# Side chains at the interface of a HEAT repeat minibinder

The surface covered by this 63-residue minibinder is mostly helical, with nonpolar side chains interspersed among charged and polar ones. It belongs to a HEAT repeat domain-containing protein from Cyanophyceae.

Target sequence: MTFEAAIAYTETLRVRKDLEASQLKSEIEALIKTSNGARGFFVSFLTGEWELADIPSEAIIQALQAEPNAIAELLVKNLAMSTAMAITHQRNGNLEQAHGSERVAKRTALLIEKVDLPEVRAIAVQMQNSAIFNTGDYKAFLEKWGYDAEQKQAIANVLTITS

Starting binder, the first lead: VSREEARAVAEALYRAFTAFVPSGRNPFAFEPFGFDPNGRLRFDLDELSEEEAIERLVAFFRR

Predicted structure:
Amino acid sequence: MTFEAAIAYTETLRVRKDLEASQLKSEIEALIKTSNGARGFFVSFLTGEWELADIPSEAIIQALQAEPNAIAELLVKNLAMSTAMAITHQRNGNLEQAHGSERVAKRTALLIEKVDLPEVRAIAVQMQNSAIFNTGDYKAFLEKWGYDAEQKQAIANVLTITS
Amino acid sequence: VSREEARAVAEALYRAFTAFVPSGRNPFAFEPFGFDPNGRLRFDLDELSEEEAIERLVAFFRR
């Protein structure tokens, strides 16, 4: 499944009124087994009009818990990037886009809390250490996107609160 | 894919690009969402309206 196909499929799941919780769980489990599937799922789920992204069901949390290694780095990176971008949009006066990034950060932080996975916590510690000390496994990731000291401090803070 | 499906994908990508990617960067280098459009689709989110960006993405996915 391509990244684009995963987005399209996830959008079909969002609008289906006939899916039971166990069916949705199985569909999400199948999507997140692949890198492109997991990436495409989170594009739709975190940024779109999903009520379940704001109040995740047990079925969704259990689906994510079934593939901890597939989703752990994505969750932490998505939280870091959306947190930094909320600051960028605020600085540029793009308040609607800032609210969009803030919503994504909230949704992502809530998933991290509810999945409660050691794989996620390990990556969160590594990301936080890189943000604070400018060293380690996520130094290059943070430099690639050009985050400044304020953005890195916000990333470190959000990872402390959600871990 | 249908035009409606291509538009849904394009809208989701636009939301992701604005939520996650700094202005002036190539949105298709977006690491967590790994996307390689073969280099044919180029635009700067700062230079396009939301609708212009979405229409370029729709055209890309419909071939």

Every structure and effect described here comes from computational prediction, not measurement. Substitutions are always in the binder, and target residues are identified as such.

## 1. Y14H+R25V

Tyr14, in helix 1, grazes target Gln97, while loop residue Arg25 hydrogen-bonds to target Lys144's backbone and rests on target Trp145. After Y14H+R25V, is binding more or less avid?

Apparently neither; predicted binding is about unchanged, and the lead stays. Val25 keeps the tryptophan contact without the hydrogen bond. His14 makes no lasting contact, but Thr18 now meets target Gln97, perhaps compensating.

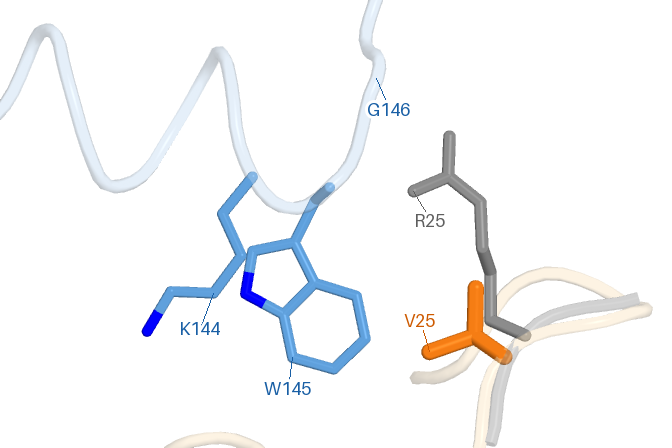
R25V beside target Lys144 and Trp145, with the old side chain gray, the new one orange and target residues blue. In every panel, a dashed line is a polar contact in that particular model; only those that persist from model to model count as bonds in the text.

## 2. Y14R+P22V

Tyr14 is peripheral, whereas loop residue Pro22 sits against target Met85 and Trp145. If only improvements are worth keeping, does Y14R+P22V qualify?

It doesn't; predicted binding goes down. The candidate cannot be placed reliably, so contacts offer no explanation.

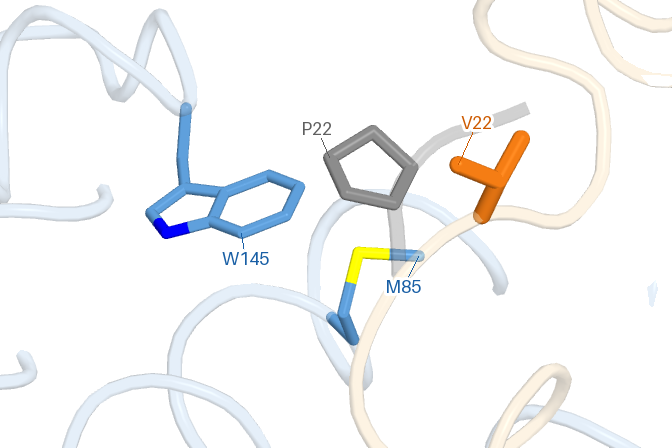
P22V with target Met85 and Trp145.

## 3. E31L+F33Y

In the loop, Glu31 forms a salt bridge with target Lys77, and Phe33 contacts target Phe3 and Asn78. True or false: E31L+F33Y binds about as well as the current lead?

True, as predicted, so the lead stands. Tyr33 has no stable partner, while Leu31 trades the salt bridge for nonpolar contact with target Phe3, possibly offsetting the losses.

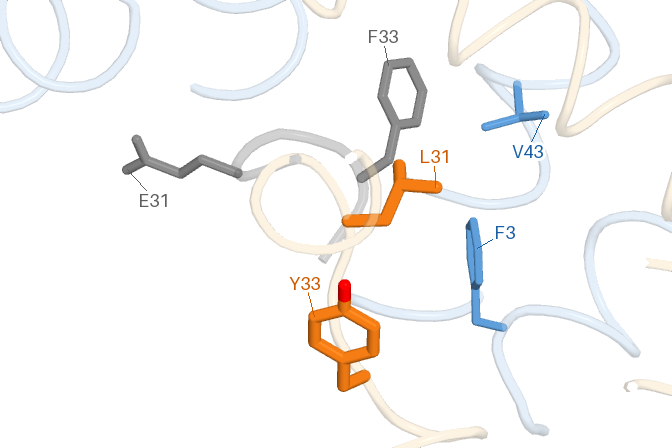
E31L+F33Y near target Phe3 and Val43, with the old binder laid onto the new pose.

## 4. T18I+P32W

The backbones of Thr18 (helix 1) and Pro32 (loop) hydrogen-bond to target His89 and Arg39 respectively, and Pro32 also contacts target Lys77. Is T18I+P32W predicted to be the better binder?

No, it is predicted comparable and is set aside. Both backbone bonds survive, Ile18 reaches target Gln97, and Trp32 covers target Leu74, Asn78 and Met81, but Leu13 leaves target Ile7. Extra bulk alone seems insufficient.

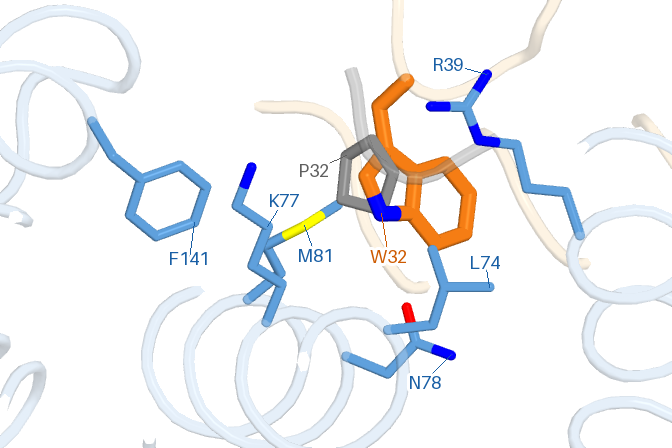
P32W among target Arg39, Leu74, Lys77, Asn78 and Met81.

## 5. A12S+E31D

Ala12, in helix 1, skims target Ile7, Glu11, Val43 and Thr47, and Glu31 pairs with target Lys77. Is binding gained or reduced with A12S+E31D?

Reduced, in the prediction, and no dependable pose emerges. A hydroxyl in partly nonpolar surroundings or the shorter acid could be responsible.

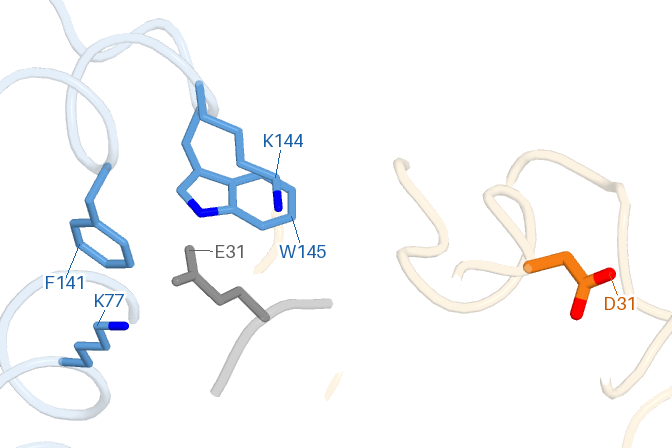
E31D near target Lys77 and Lys144, with the candidate laid onto the earlier design's pose.

## 6. V1M+F30Y

N-terminal Val1 has no consistent target contact, and loop residue Phe30 lies against target Met81. After V1M+F30Y, does the binder hold on more or less avidly?

More avidly, the prediction suggests, and this becomes the current lead. Tyr30 lies against target Trp145, while Met1 brushes target Glu4. The aromatic pairing is a plausible cause, though the substitutions are not tested separately.

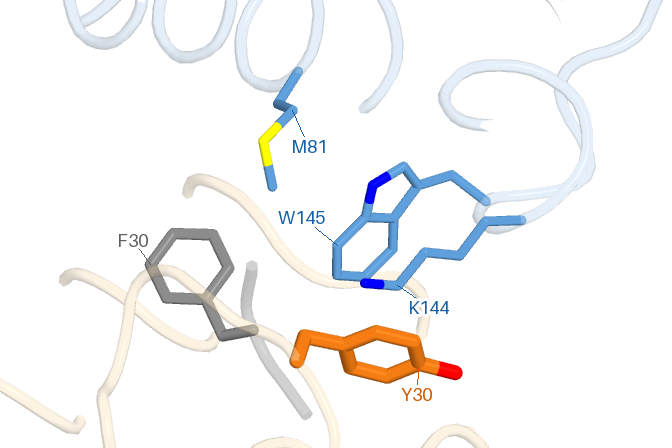
F30Y with target Met81, Lys144 and Trp145.

## 7. V9Y+A19N

In helix 1, Val9 nestles among target Glu4, Ile7 and Ala8, and Ala19's backbone hydrogen-bonds to target Ser101. Does V9Y+A19N qualify as an improvement?

It doesn't; predicted binding falls sharply. The pose is uncertain, but larger side chains may keep this helix from seating closely.

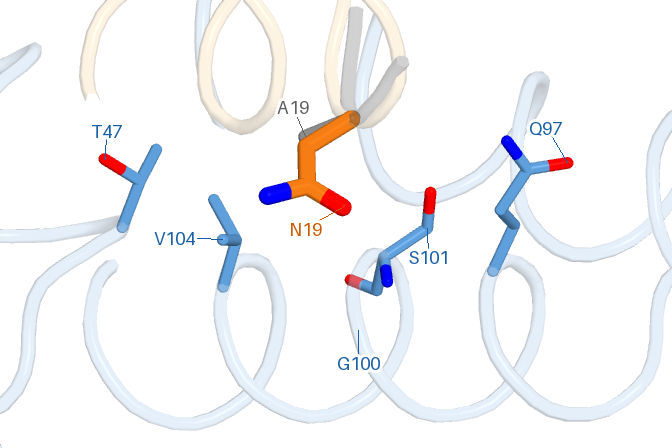
A19N near target Gln97, Gly100, Ser101 and Val104.

## 8. V21I+P32N

In the current lead's loop, Val21 only brushes target Met85 and Trp145, as Pro32 does target Phe3 and Arg39. True or false: V21I+P32N leaves binding about equal?

False; it is predicted to bind better and takes the lead. Ile21 rests on target Trp145. Asn32 contacts target Leu74 and Lys77 and hydrogen-bonds to target Asn78, while Glu31 gains a salt bridge to target Lys144. A small amide plausibly suits this partly polar site.

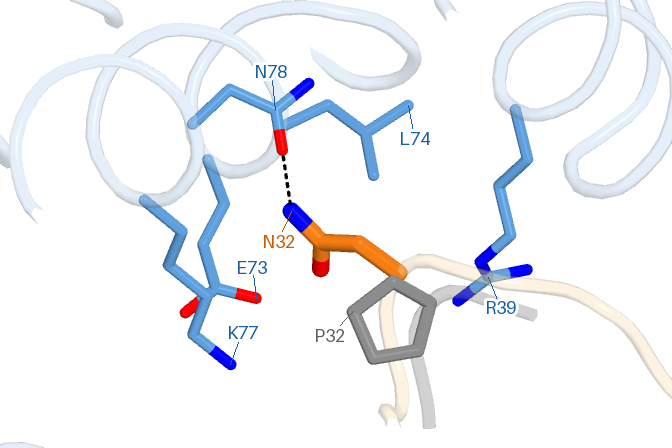
P32N among target Arg39, Leu74, Lys77 and Asn78.

## 9. N32Q+F33Y

Asn32 engages target Leu74, Lys77 and Asn78, and Phe33 now contacts target Phe3 and Val43. Is N32Q+F33Y predicted to bind better?

No, worse. Gln32 keeps those partners and adds a backbone bond to target Arg39. Tyr33 leaves target Phe3 and hydrogen-bonds to target Asn78, while Tyr30 loses its own bond to that residue. Competition for this partner may outweigh the additions.

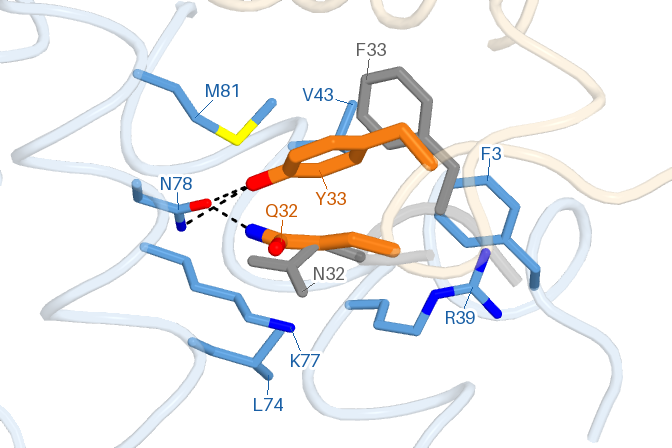
N32Q+F33Y with target Phe3, Arg39, Val43 and Asn78.

## 10. E5V+P22M

Glu5, in helix 1, contacts target Ala8, and Pro22 touches both target Met85 and Trp145. Is binding gained or reduced with E5V+P22M?

Greatly reduced, as modelled. Val5 scarcely reaches the alanine, Met22 retains only target Met85, and Asn32 slips from target Lys77. Losing proline's rigidity may loosen the loop.

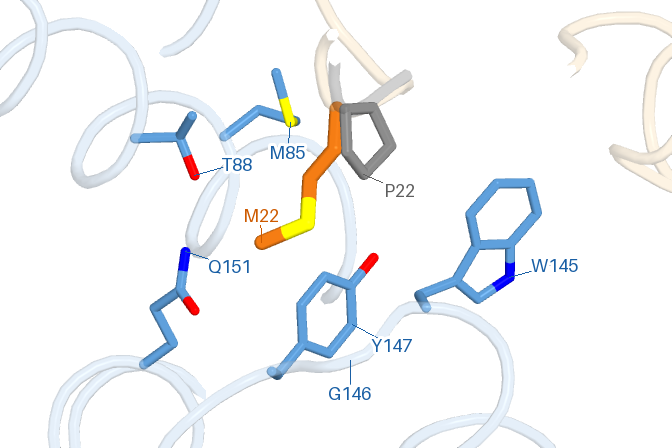
P22M near target Met85, Thr88 and Trp145.

## 11. I21V+S23P

Ile21 rests on target Trp145, while loop residue Ser23 has no regular partner. After I21V+S23P, is binding more or less avid?

More avid, by prediction, making this the current lead. Val21 keeps the tryptophan contact, and Pro23 skims target Met85, Thr88 and Asn92. Ala29 gains a backbone hydrogen bond to target Lys144, and Tyr30 bonds to the backbones of target Lys77 and Asn78. Proline may help by stiffening the loop.

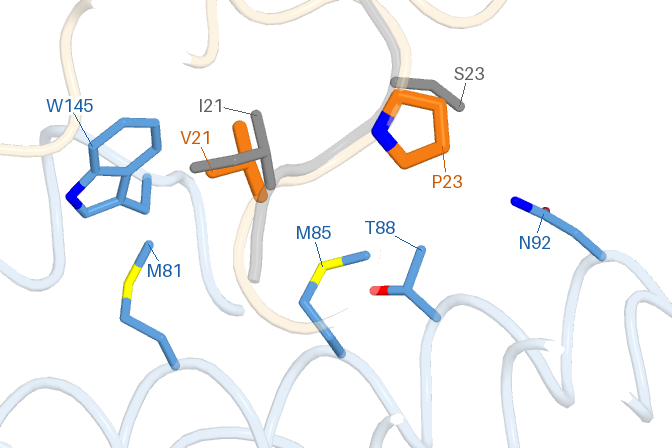
I21V+S23P with target Met85, Thr88, Asn92 and Trp145.

## 12. R25L+N32D

Arg25 holds target Lys144 and Trp145, and Asn32 hydrogen-bonds to target Asn78 and target Leu74's backbone. On a budget reserved for improvements, does R25L+N32D qualify?

It doesn't; computed binding drops steeply. Leu25 disengages, Asp32 has only a salt bridge to target Lys77, and the recently gained Ala29 and Tyr30 bonds vanish. Aspartate's side chain cannot donate hydrogen bonds, which may contribute.

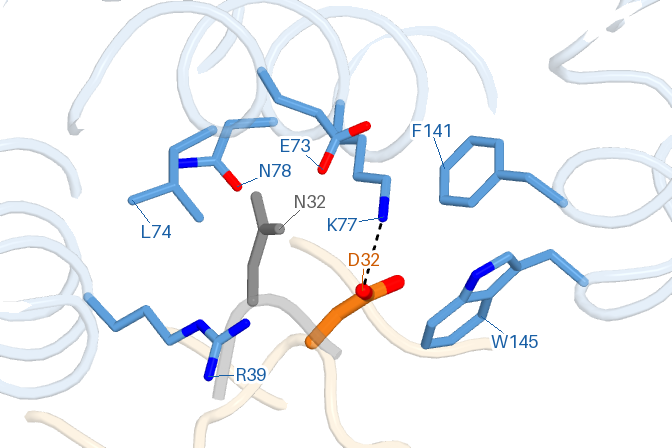
N32D among target Leu74, Lys77 and Asn78.

## 13. R15S+Y30M

Arg15, in helix 1, forms a salt bridge with target Glu11 and hydrogen-bonds to target Thr47. Tyr30 bonds to target Lys77 and Asn78 and lies against target Met81 and Trp145. True or false: R15S+Y30M roughly matches the current lead?

False; predicted binding is far weaker. Ser15 merely grazes target Thr47, and Met30 keeps only the nonpolar contacts. Stripping polar anchors from both sites probably explains the drop.

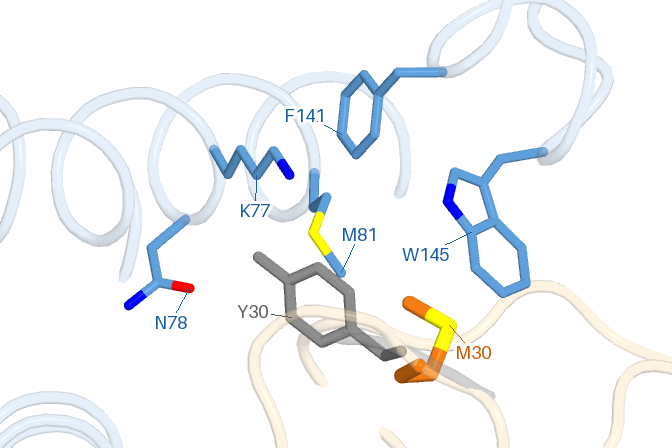
Y30M with target Lys77, Asn78, Met81 and Trp145.

## 14. M1R+P23F

Met1 lightly touches target Glu4, as Pro23 does target Met85, Thr88 and Asn92. Is M1R+P23F predicted to be the better binder?

No, much worse. Arg1 stays peripheral and Phe23 meets target His89, but Tyr30 loses its bonds to the target backbone and Val9 leaves target Glu4. This fits a loop-shaping role for Pro23.

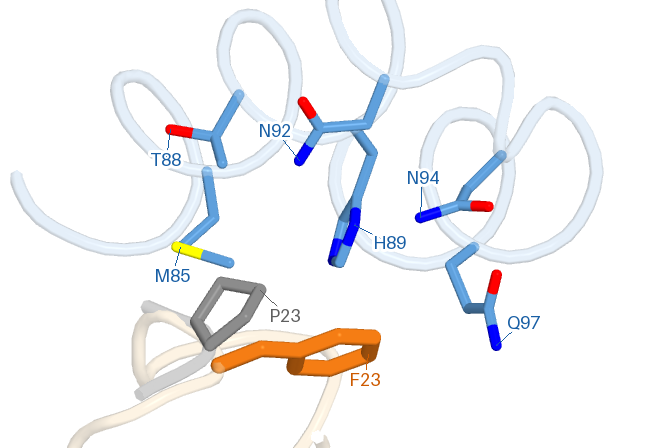
P23F near target Met85, Thr88, His89 and Asn92.

## 15. R25Q+N32L

Arg25 and Asn32 hydrogen-bond to the target backbone, at Lys144 and Leu74 respectively. Is binding gained or reduced with R25Q+N32L?

Markedly reduced, in the prediction. Gln25 hardly reaches target Lys144 and Trp145, and Leu32 contacts target Lys77, Asn78 and Met81 without hydrogen bonds. Nonpolar contact seems a poor replacement for them.

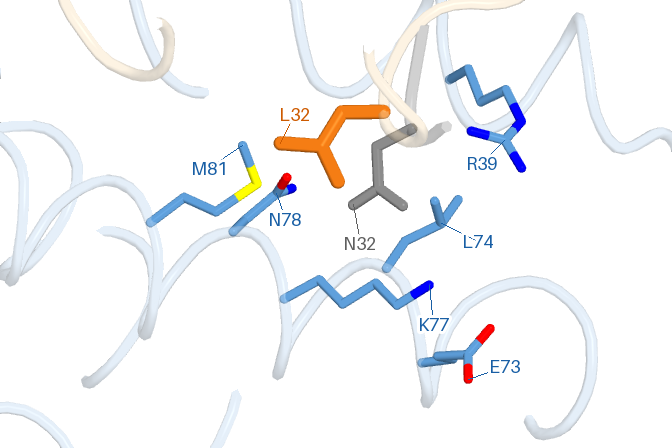
N32L among target Leu74, Lys77, Asn78 and Met81.

## 16. P22W+G34I

Pro22 sits against target Met85 and Trp145, and loop residue Gly34 skims target Phe3, Asn36 and Arg39. After P22W+G34I, is binding more or less avid?

Far less avid, as modelled. Trp22 meets target His89 instead, Ile34 finds no lasting partner, and Arg25 and Ala29 release target Lys144. Replacing proline and glycine with bulky residues probably reshapes the loop.

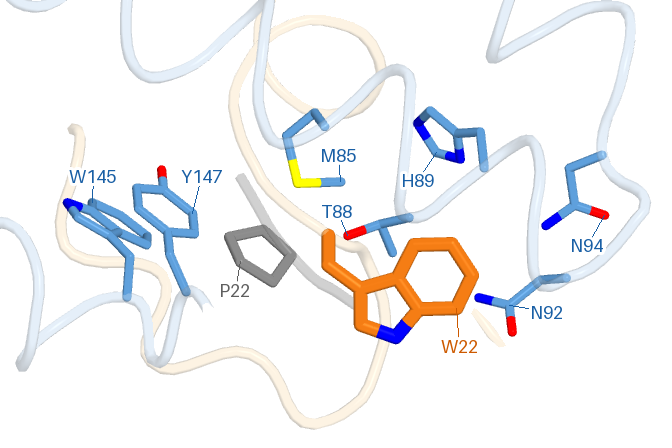
P22W with target Met85, His89 and Trp145.

## 17. A29D+Y30E

Loop residue Ala29 bonds through its backbone to target Lys144, and Tyr30 links target Lys77, Asn78, Met81 and Trp145. Does A29D+Y30E earn a place as an improvement?

It doesn't; predicted binding falls heavily. Asp29 only grazes target Lys144. Glu30 forms a salt bridge with that lysine and still touches target Trp145, but Asn32 leaves target Leu74 and Lys77. The charge pair apparently cannot replace the lost network.

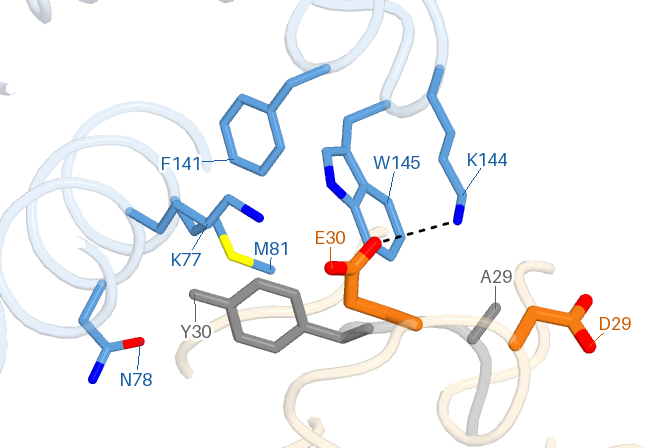
A29D+Y30E near target Lys77, Asn78, Lys144 and Trp145.

## 18. E31D+N32L

Glu31 pairs with target Lys77 and Lys144, and Asn32 hydrogen-bonds to target Leu74 and Asn78. True or false: E31D+N32L binds about as well as the current lead?

False; it is predicted to bind far worse. Asp31 keeps both salt bridges, but Leu32 sits in the site without hydrogen bonds, and Tyr30 loses its bonds to the target backbone. The missing amide is a likely contributor, though never tested alone.

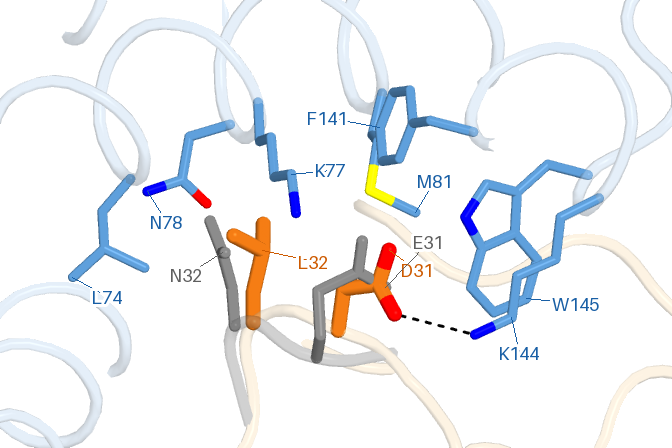
E31D+N32L with target Leu74, Lys77, Asn78 and Lys144.

## 19. V21Y+Y30F

Val21 and Tyr30 both touch target Trp145, and Tyr30 also contacts target Met81 and hydrogen-bonds to target Lys77 and Asn78. Is V21Y+Y30F predicted to bind better?

No, far worse. Tyr21 occupies target Met81 and Trp145, Phe30 disengages, and Ala29, Glu31 and Asn32 lose hydrogen bonds. Crowding by Tyr21, the missing hydroxyl, or both may displace the loop.

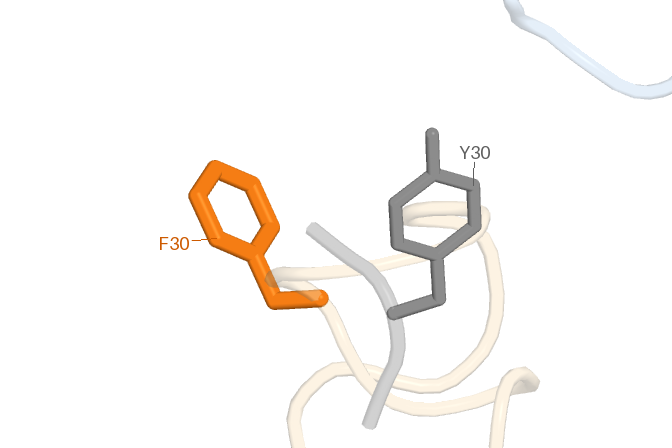
Y30F with the old binder laid onto the new pose and no target residue close enough to draw.

## What this target wants

The best design is candidate 11, predicted to bind far better than the start. It carries V1M+S23P+F30Y+P32N, with position 21 back at valine, and its interface is modelled with confidence.

Final sequence: MSREEARAVAEALYRAFTAFVPPGRNPFAYENFGFDPNGRLRFDLDELSEEEAIERLVAFFRR

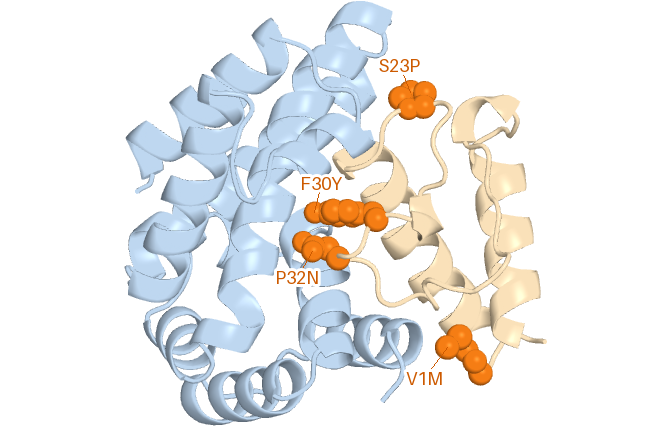
The final complex, with the target pale blue, the binder pale orange and side chains that differ from the start as orange spheres.

Along helix 1, the predictions favor compact Val9, Ala16 and Ala19, with Arg15 pairing with target Glu11 and Phe20 lying against target Asn78, Met81, Ser82 and Val104. Nonpolar Leu13, Phe33 and Phe35 gather around target Phe3.

In the loop, they favor side chains that combine close fit with hydrogen bonding: Tyr30 and Asn32 around target Lys77 and Asn78, and Arg25 at target Lys144 and Trp145. Acidic Glu31 bridges both lysines, a modest aliphatic residue suits position 21, and Pro22 and Pro23 probably hold the shape.

Because substitutions come in pairs, individual roles remain inferences. Still, the predictions argue against adding bulk at positions 9 and 19, replacing Pro22 or Pro23, and trading the hydrogen bonds of Tyr30 and Asn32 for nonpolar contact or a new salt bridge.